The target is a 2'-5' RNA ligase family protein from Variovorax, or possibly one domain of it, with the sequence: MTSLFFALHPDAAAAAQAAELAQRLRAAHGLASLATDPRRLHVTLHHLGAWPELPAGIAIGALQAAASLQGAAFEIRFDGVASFRSRARKHPLVLLGRAPMPALQGFRRDLGAALRLQGLAAEAGEFTPHMTLLRDERLLPEQSVDPIAWMARKFVLLQSLVGERRYVALGHWPLQG

The starting design is a 63-residue minibinder: MKKVEEAAKKIIEENKEGYTLTIKKRPNHILLIFKGKKETKAFTLYLDEDGKLQIDKLKIPLN

Computed backbone of the complex, before any changes:
């Protein structure tokens, strides 16, 4: 079983800050669940689906959609944490931005349009940028945190394989600036 | 991009036989797609933040 998604990675400093924050939240709130492996930290732009085997048409179409885009680098800035309610037993505890990020929203929209031109599924609805720190049965209310920010200078196509600890990067595309 | 273009030429020379080639060239990367009878290979070439050449490879067998 495998899935594909487009994502942004935090830079090394932001990843370290997110990992440290996750541990502080675990301690402060008595959360039993493990923090997300820092190597798996990401902001999802578009999830393309899941299949028993990677479909060639979808993989190549995704590469062509990504290659068709030109975009400037933009800031990602997260200054809040909150739990997202899930139907599952454990709820994602996420970093999110409390102010709008219009460059990220525009880029995500443009990538979605490029994906649709390739015949791929891409949601056009509301997009709430976030980065999952951990999943826990406890729900935490939204609270402010010291900002974690970085410049998104590339976007990536990631493959998730069931049972694998790390994602496989199938492609990287620089953002200008 | 001179490094990227030189690497792309080398990849094309090494892989051209038996494949149909598609090239997508942009200011900051090059995508090469080689479609063959048994597989499709794709290469994305770009410079990272340090100016070092990076090459992403994808190989998908055809059903």
């Amino acid at each position: 079983m495998t899935s594909l998604f487009f994502a942004l990675h935090p830079d090394a400093a932001a990843a370290a800050q997110a990992a440290e924050l996750a541990q502080r939240l675990r301690a402060a709130h008595g959360l039993a669940s493990l923090a997300t492996d820092p190597r798996r930290l990401h902001v999802t732009l578009h999830h393309l689906g899941a299949w028993p085997e990677l479909p060639a048409g979808i993989a190549i179409g995704a590469l062509q959609a990504a290659a068709s885009l030109q975009g400037a680098a933009f800031e990602i800035r997260f200054d809040g944490v909150a739990s997202f309610r899930s139907r599952a037993r454990k709820h994602p505890l996420v970093l999110l931005g409390r102010a709008p990020m219009p460059a990220l929203q525009g880029f995500r929209r443009d990538l979605g349009a490029a994906l649709r031109l390739q015949g791929l599924a891409a949601e056009a609805g509301e997009f709430t940028p976030h980065m999952t720190l951990l999943r826990d049965e406890r729900l935490l209310p939204e609270q402010s945190v010291d900002p974690i920010a970085w410049m998104a200078r590339k976007f990536v196509l990631l493959q998730s394989l069931v049972g694998e600890r790390r994602y496989v990067a199938l492609g990287h595309w620089p953002l200008q600036g | 991009m001179k490094k990227v273009e030189e690497a792309a030429k080398k990849i094309i020379e090494e892989n051209k036989e038996g494949y149909t080639l598609t090239i997508k060239k942009r200011p900051n990367h090059i995508l090469l797609i080689f479609k063959g009878k048994k597989e499709t290979k794709a290469f994305t070439l770009y410079l990272d933040e340090d100016g070092k050449l990076q090459i992403d490879k994808l190989k998908i067998p055809l059903n």

The site on the target comprises a helical stretch (A56, A59, I60, L63, Q64, A67, S68), a strand running from L170 to P174, and nearby loop residues including L54, Q70 and R153. The binder faces it with four strands and their loops. All structures and binding effects described here come from computation, not experiment. Each variant is compared with the parent sequence, the best design up to that point.

The first variant is K35Y/I60L. Binder K35, on strand 2, has no stable contact with the target, while binder I60, on strand 4, rests against target A56. The pair is predicted to make the binder bind better, and both swaps are kept. Y35 hydrogen-bonds to target Q64, and L60 spreads across target A56, A59 and I60. Either the new bond or the wider nonpolar contact could be responsible.

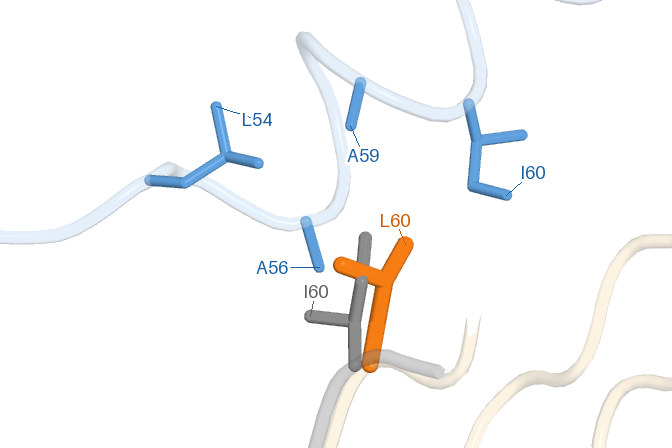
I60L beside target A56, A59 and I60, with the old side chain gray, the new one orange and target residues blue. Here and below, any dashes link polar atoms that lie close in one sampled model; some don't hold up in repeat predictions, and the text doesn't count them.

D56E lengthens a strand 4 aspartate that lies against target G171 and H172 and hydrogen-bonds to both the backbone and side chain of H172. With this swap, predicted binding weakens sharply. The variant cannot be placed reliably on the target. Since the charge is unchanged, the extra methylene probably carries the carboxylate out of position.

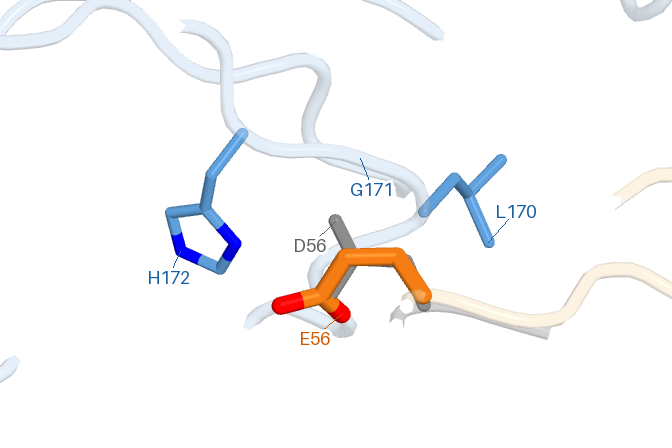
D56E with target L170, G171 and H172.

R26T/L31M alters binder R26, which touches target Q70 from strand 1, and binder L31, which meets target L63, Q64 and A67 from strand 2. The combination appears highly detrimental to modelled binding. Both new residues keep the same partners, so the contacts neither explain the loss nor single out a swap.

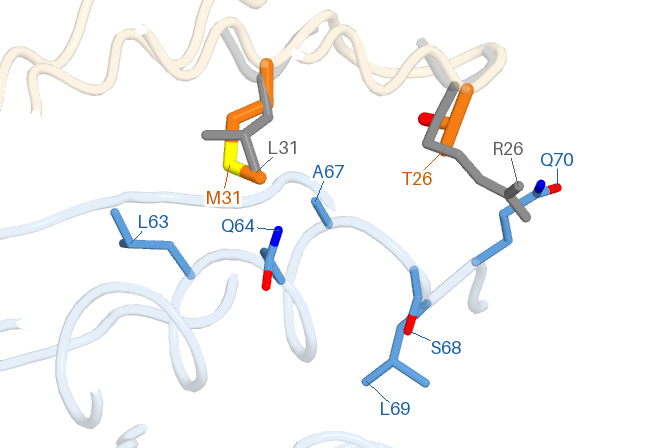
R26T/L31M with target L63, Q64, A67 and Q70.

H29N replaces a strand 2 histidine that hydrogen-bonds to the backbone of target A67 and leans on A67 and W173. The swap is expected to leave the binder holding the target much more tightly, and it enters the parent sequence. N29 keeps both interactions with A67 but leaves W173. Binder N28 gains a hydrogen bond to target Q70, while binder K24 and R26 lose contacts. A smaller polar group may make the backbone bond with less crowding.

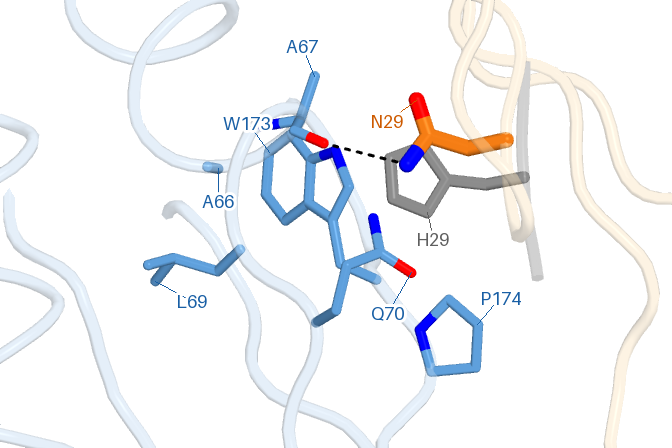
H29N with target A67, Q70 and W173.

P61K changes a strand 4 proline with no lasting hold on the target. Once it is made, the binder is predicted to grip about as tightly as the parent sequence, which is retained. The lysine also finds no partner, likely explaining the indifference, although binder N28 adds a bond to the backbone of target P174.

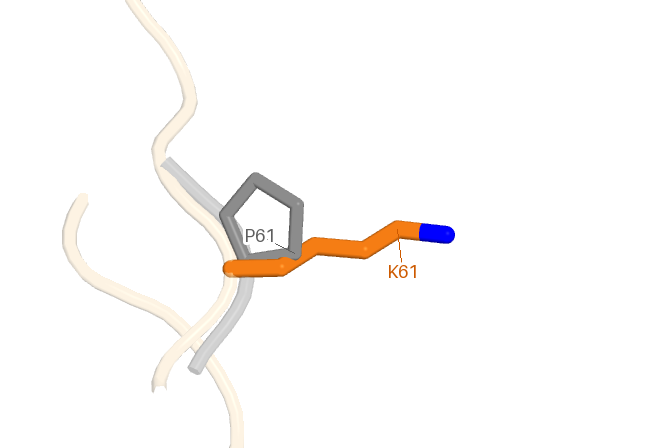
P61K, with no target residue near enough to be drawn.

N29A removes the binder amide that touches target A67 and bonds to its backbone. This is predicted to make binding far worse. Alanine makes no stable contact, and binder N28 loses its bond to target Q70; new contacts from binder R26 to target A67 and L69 do not compensate. Small size alone seems insufficient here without a hydrogen-bond donor.

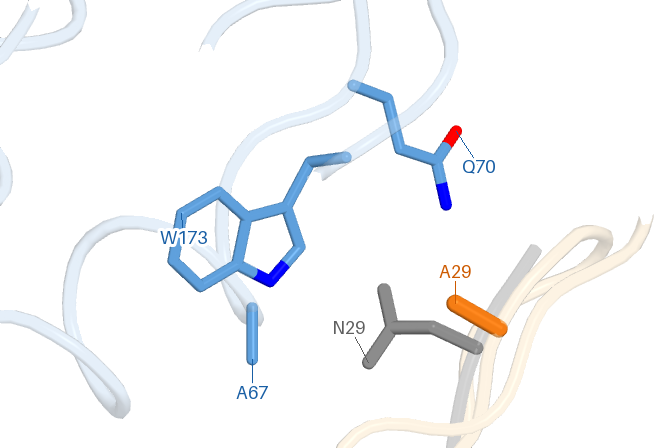
N29A with target A67, Q70 and W173.

L58F enlarges a strand 4 leucine that sits against target L170. With this swap, computed binding falls steeply. The ring reaches target L63 as well as L170, but binder E49 loses touch with target R153. The added bulk may shift the binder rather than fill a cavity.

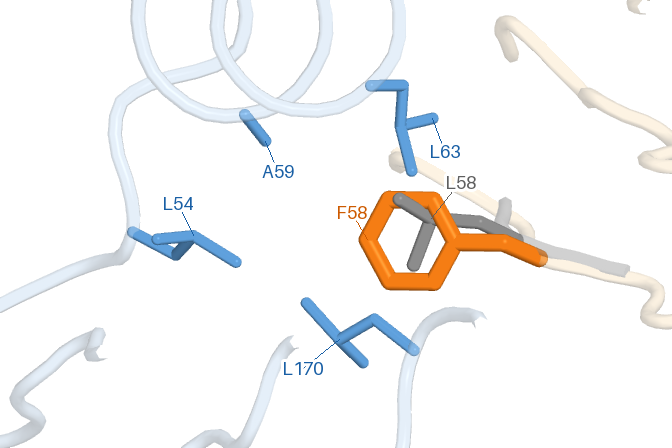
L58F with target L63 and L170.

T40V exchanges a hydroxyl for a methyl on a strand 3 residue that touches target I60. The swap appears beneficial to predicted binding and is carried forward. Valine keeps that contact, and its wholly nonpolar surface plausibly suits an isoleucine partner better. Binder L58 gains target L63 and binder N28 bonds to the target P174 backbone, while binder L60 gives up target A59 and I60.

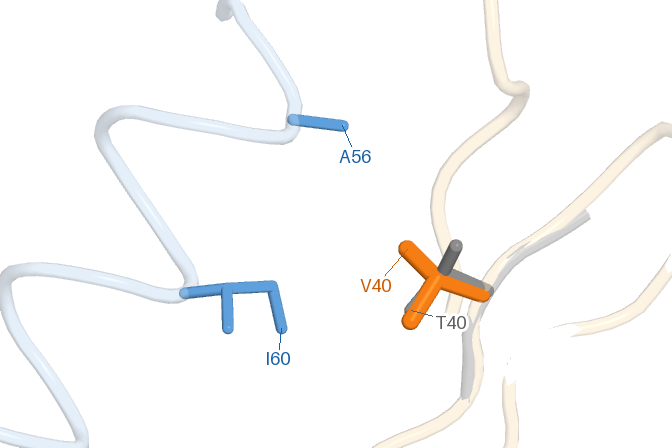
T40V with target A56 and I60.

E49Q neutralizes a binder loop glutamate that rests against target R153. The binder is expected to bind just as tightly, and the parent sequence stands. Glutamine makes the same contact, suggesting that charge pairing contributes little here.

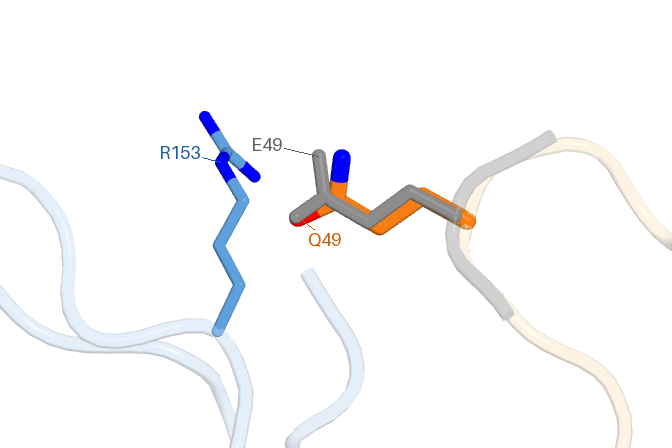
E49Q with target R153.

N28H replaces a binder loop asparagine that touches target P174 and hydrogen-bonds to its backbone and to target Q70. The modelled grip stays about equal to that of the parent sequence, so the swap is not adopted. Histidine loses both bonds but lies against target Q70 and Q176. Those bonds may be dispensable, or the new contacts may offset them.

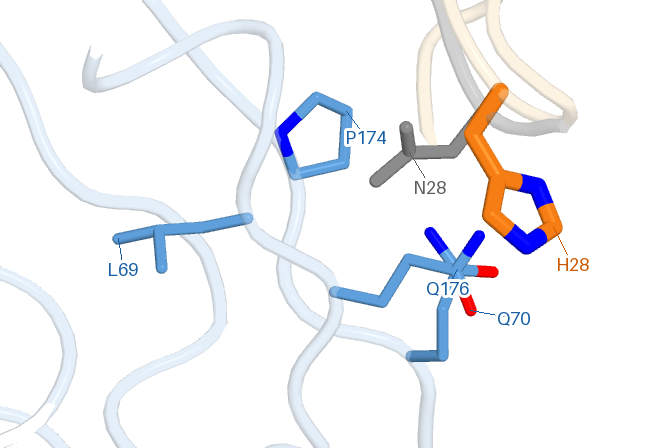
N28H with target Q70, P174 and Q176.

L47A trims a strand 3 leucine that only grazes target P174. The binder is predicted to bind no differently, and the leucine stays. Alanine is just as marginal a contact, so the larger side chain probably offers the interface little.

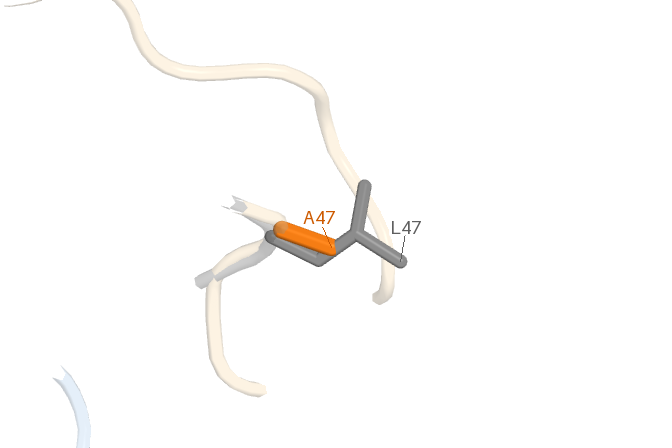
L47A, with no target residue close enough to appear.

R26K/N29F changes binder R26, now against target S68, and binder N29, with its bond to the target A67 backbone. With the pair, computed binding weakens. K26 still touches S68, and F29 covers target A67, W173 and P174 but cannot form the bond. Binder Y46 gains a bond to target H172, while the N28 bond to target Q70 and the E49 contact with target R153 disappear. Losing the donor at 29 would fit the alanine result, though the swaps are not separated.

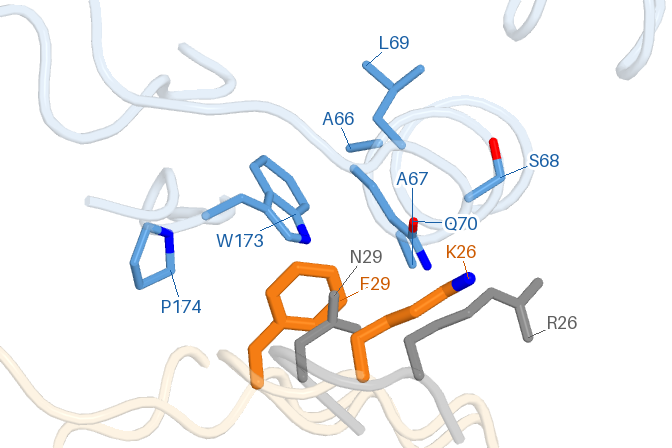
R26K/N29F with target A67, S68, W173 and P174.

T44I/L60I alters binder T44, which meets target W173 from strand 3, and binder L60, now against target L54 and A56. The combination appears severely detrimental to predicted binding. No dependable bound arrangement emerges. Because the starting design forms an interface with isoleucine at 60, added bulk at 44 is the likelier cause, although this variant cannot establish it.

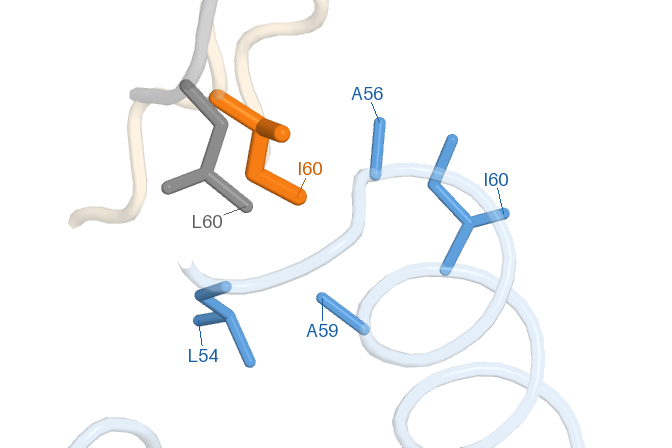
The L60I swap with target L54, A56, A59 and I60.

D56R reverses the charge of the binder aspartate that touches target G171 and bonds to both parts of H172. It is expected to leave the binder binding far less tightly. Arginine still touches and hydrogen-bonds to H172 but loses its backbone and G171. Both hydrogen bonds from binder N28 and the contact of binder E49 also go. Taken with the glutamate result, this suggests that the target strand needs aspartate's short reach.

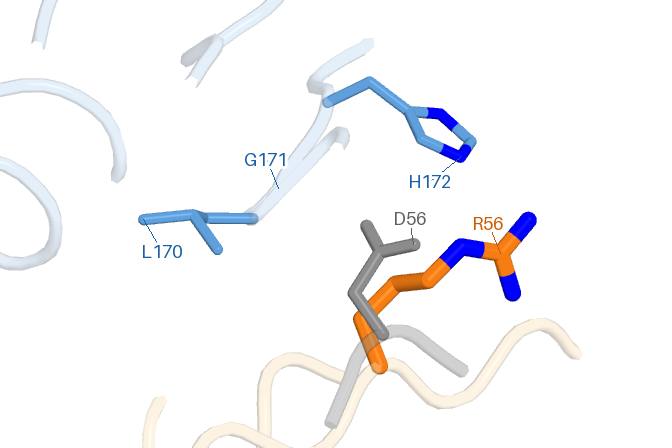
D56R with target G171 and H172.

K24Q/L58D changes binder K24, which brushes target Q64 from strand 1, and binder L58, which sits against target L63 and L170. Once these swaps are made, the predicted grip is far looser than that of the parent sequence. The binder's placement becomes uncertain. Burying a carboxylate between two leucines would be costly, making L58D the chemically plausible cause, though it is not tested alone.

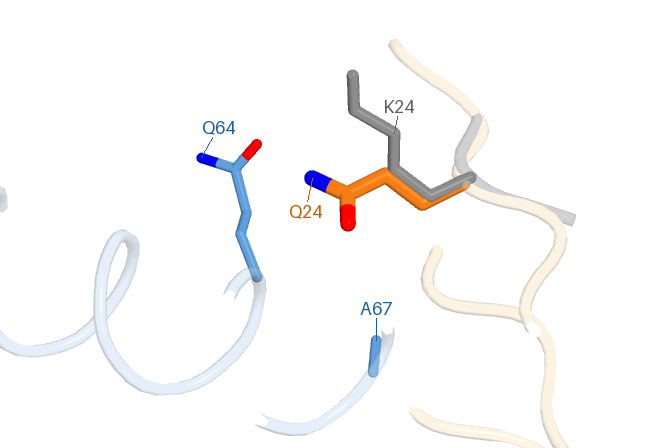
K24Q near target Q64 and A67, with the variant laid onto the parent's pose.

P27S replaces a binder loop proline that leans on target Q70. The binder is predicted to bind much as before, and the proline is retained. Serine scarcely reaches Q70, and binder N28 loses its bond to that residue, so contact with Q70 seems to matter little.

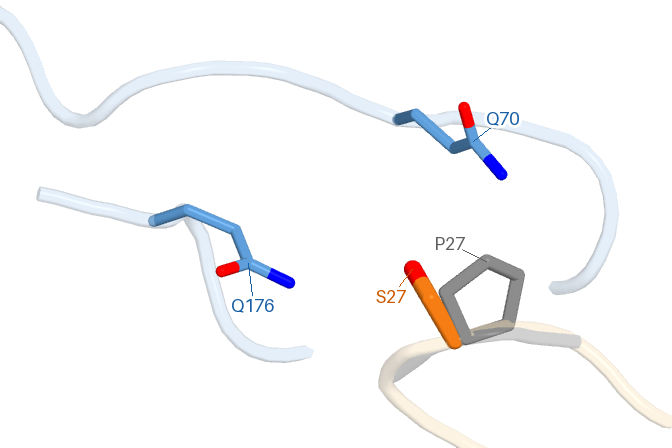
P27S with target Q70 and Q176.

T44M lengthens the binder threonine that meets target W173. With this swap, modelled binding weakens greatly. Methionine keeps W173 and also reaches target L63, so lost contacts do not explain the result. The space may admit only a small residue, which would also fit the variant containing T44I.

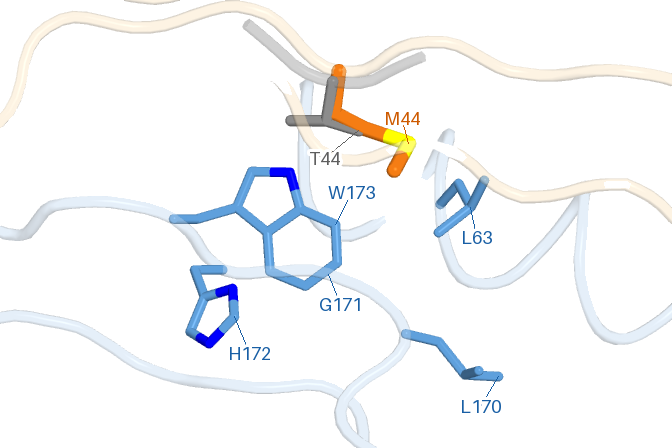
T44M with target L63 and W173.

E17K/K24Q alters binder E17, a loop residue without stable target contact, and binder K24, at the fringe of target Q64. The pair appears inconsequential for predicted binding and is not kept. K17 remains unengaged, Q24 bonds to the Q64 backbone, and binder N28 trades target P174 for a bond to the target L69 backbone. The apparent tolerance of Q24 strengthens the case against L58D in the earlier pair.

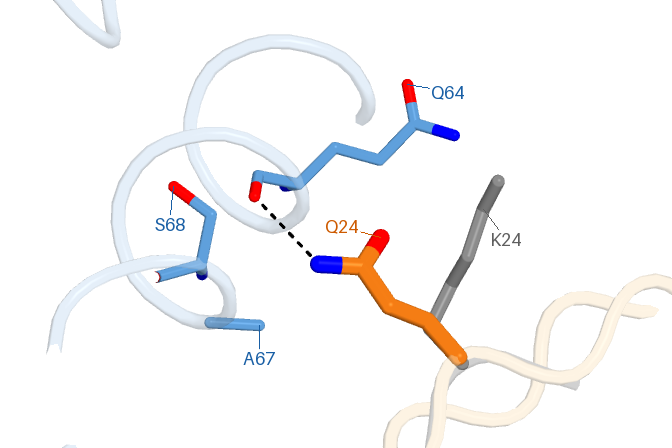
K24Q with target Q64, A67 and S68.

L58F is now made in the parent sequence containing V40, where the leucine touches both target L63 and L170. It is again expected to leave the binder binding much less tightly. Phenylalanine keeps both partners and adds target A59. Once more the ring touches more of the target yet fares worse, consistent with a space too tight for it.

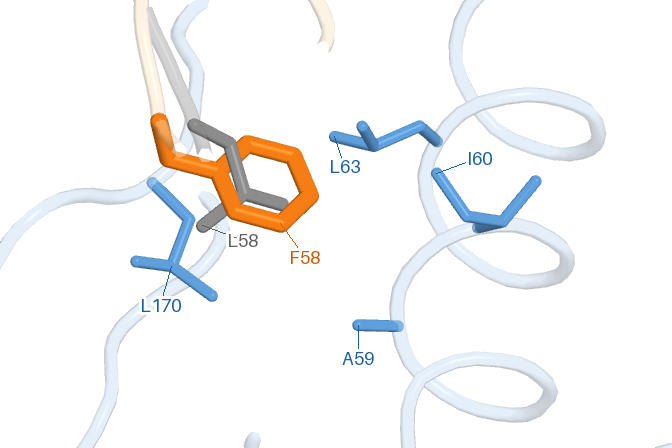
L58F with target A59, L63 and L170.

The best design overall carries H29N/K35Y/T40V/I60L. It is predicted to bind far better than the starting design, through a confidently modelled interface, although the early bond from Y35 to target Q64 is no longer among its contacts.

Its sequence is: MKKVEEAAKKIIEENKEGYTLTIKKRPNNILLIFYGKKEVKAFTLYLDEDGKLQIDKLKLPLN

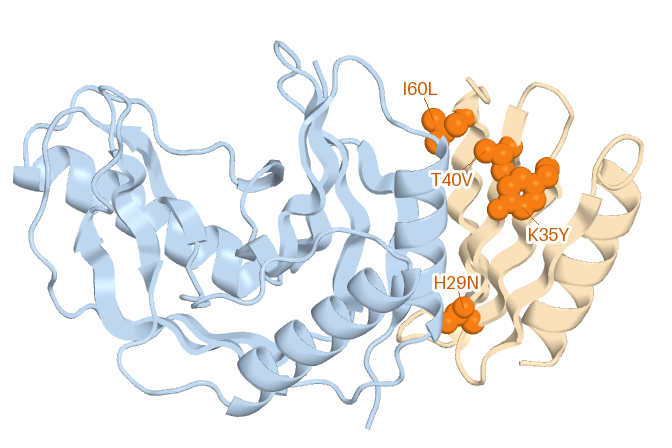
The final complex, with the target pale blue, the binder pale orange and the side chains that differ from the start as orange spheres.

For this target, the predictions favor short, well-placed side chains over additional bulk. Two polar anchors stand out: aspartate at binder position 56, bonded to target H172, and asparagine at 29, bonded to the target A67 backbone. Along the target helix, they favor leucine at 58 against L63 and L170, and valine at 40 against I60. Threonine at 44 suits target W173. Leucines at 31 and 60 are supported only by paired swaps, and binder I33 and Y46 make contacts that remain untested. Binder positions 17, 24, 27, 28, 47, 49 and 61 tolerate the swaps tried. The predictions argue against a longer residue at 56 or 44, a side chain unable to donate a hydrogen bond at 29, and an aromatic ring or, probably, a charge at 58.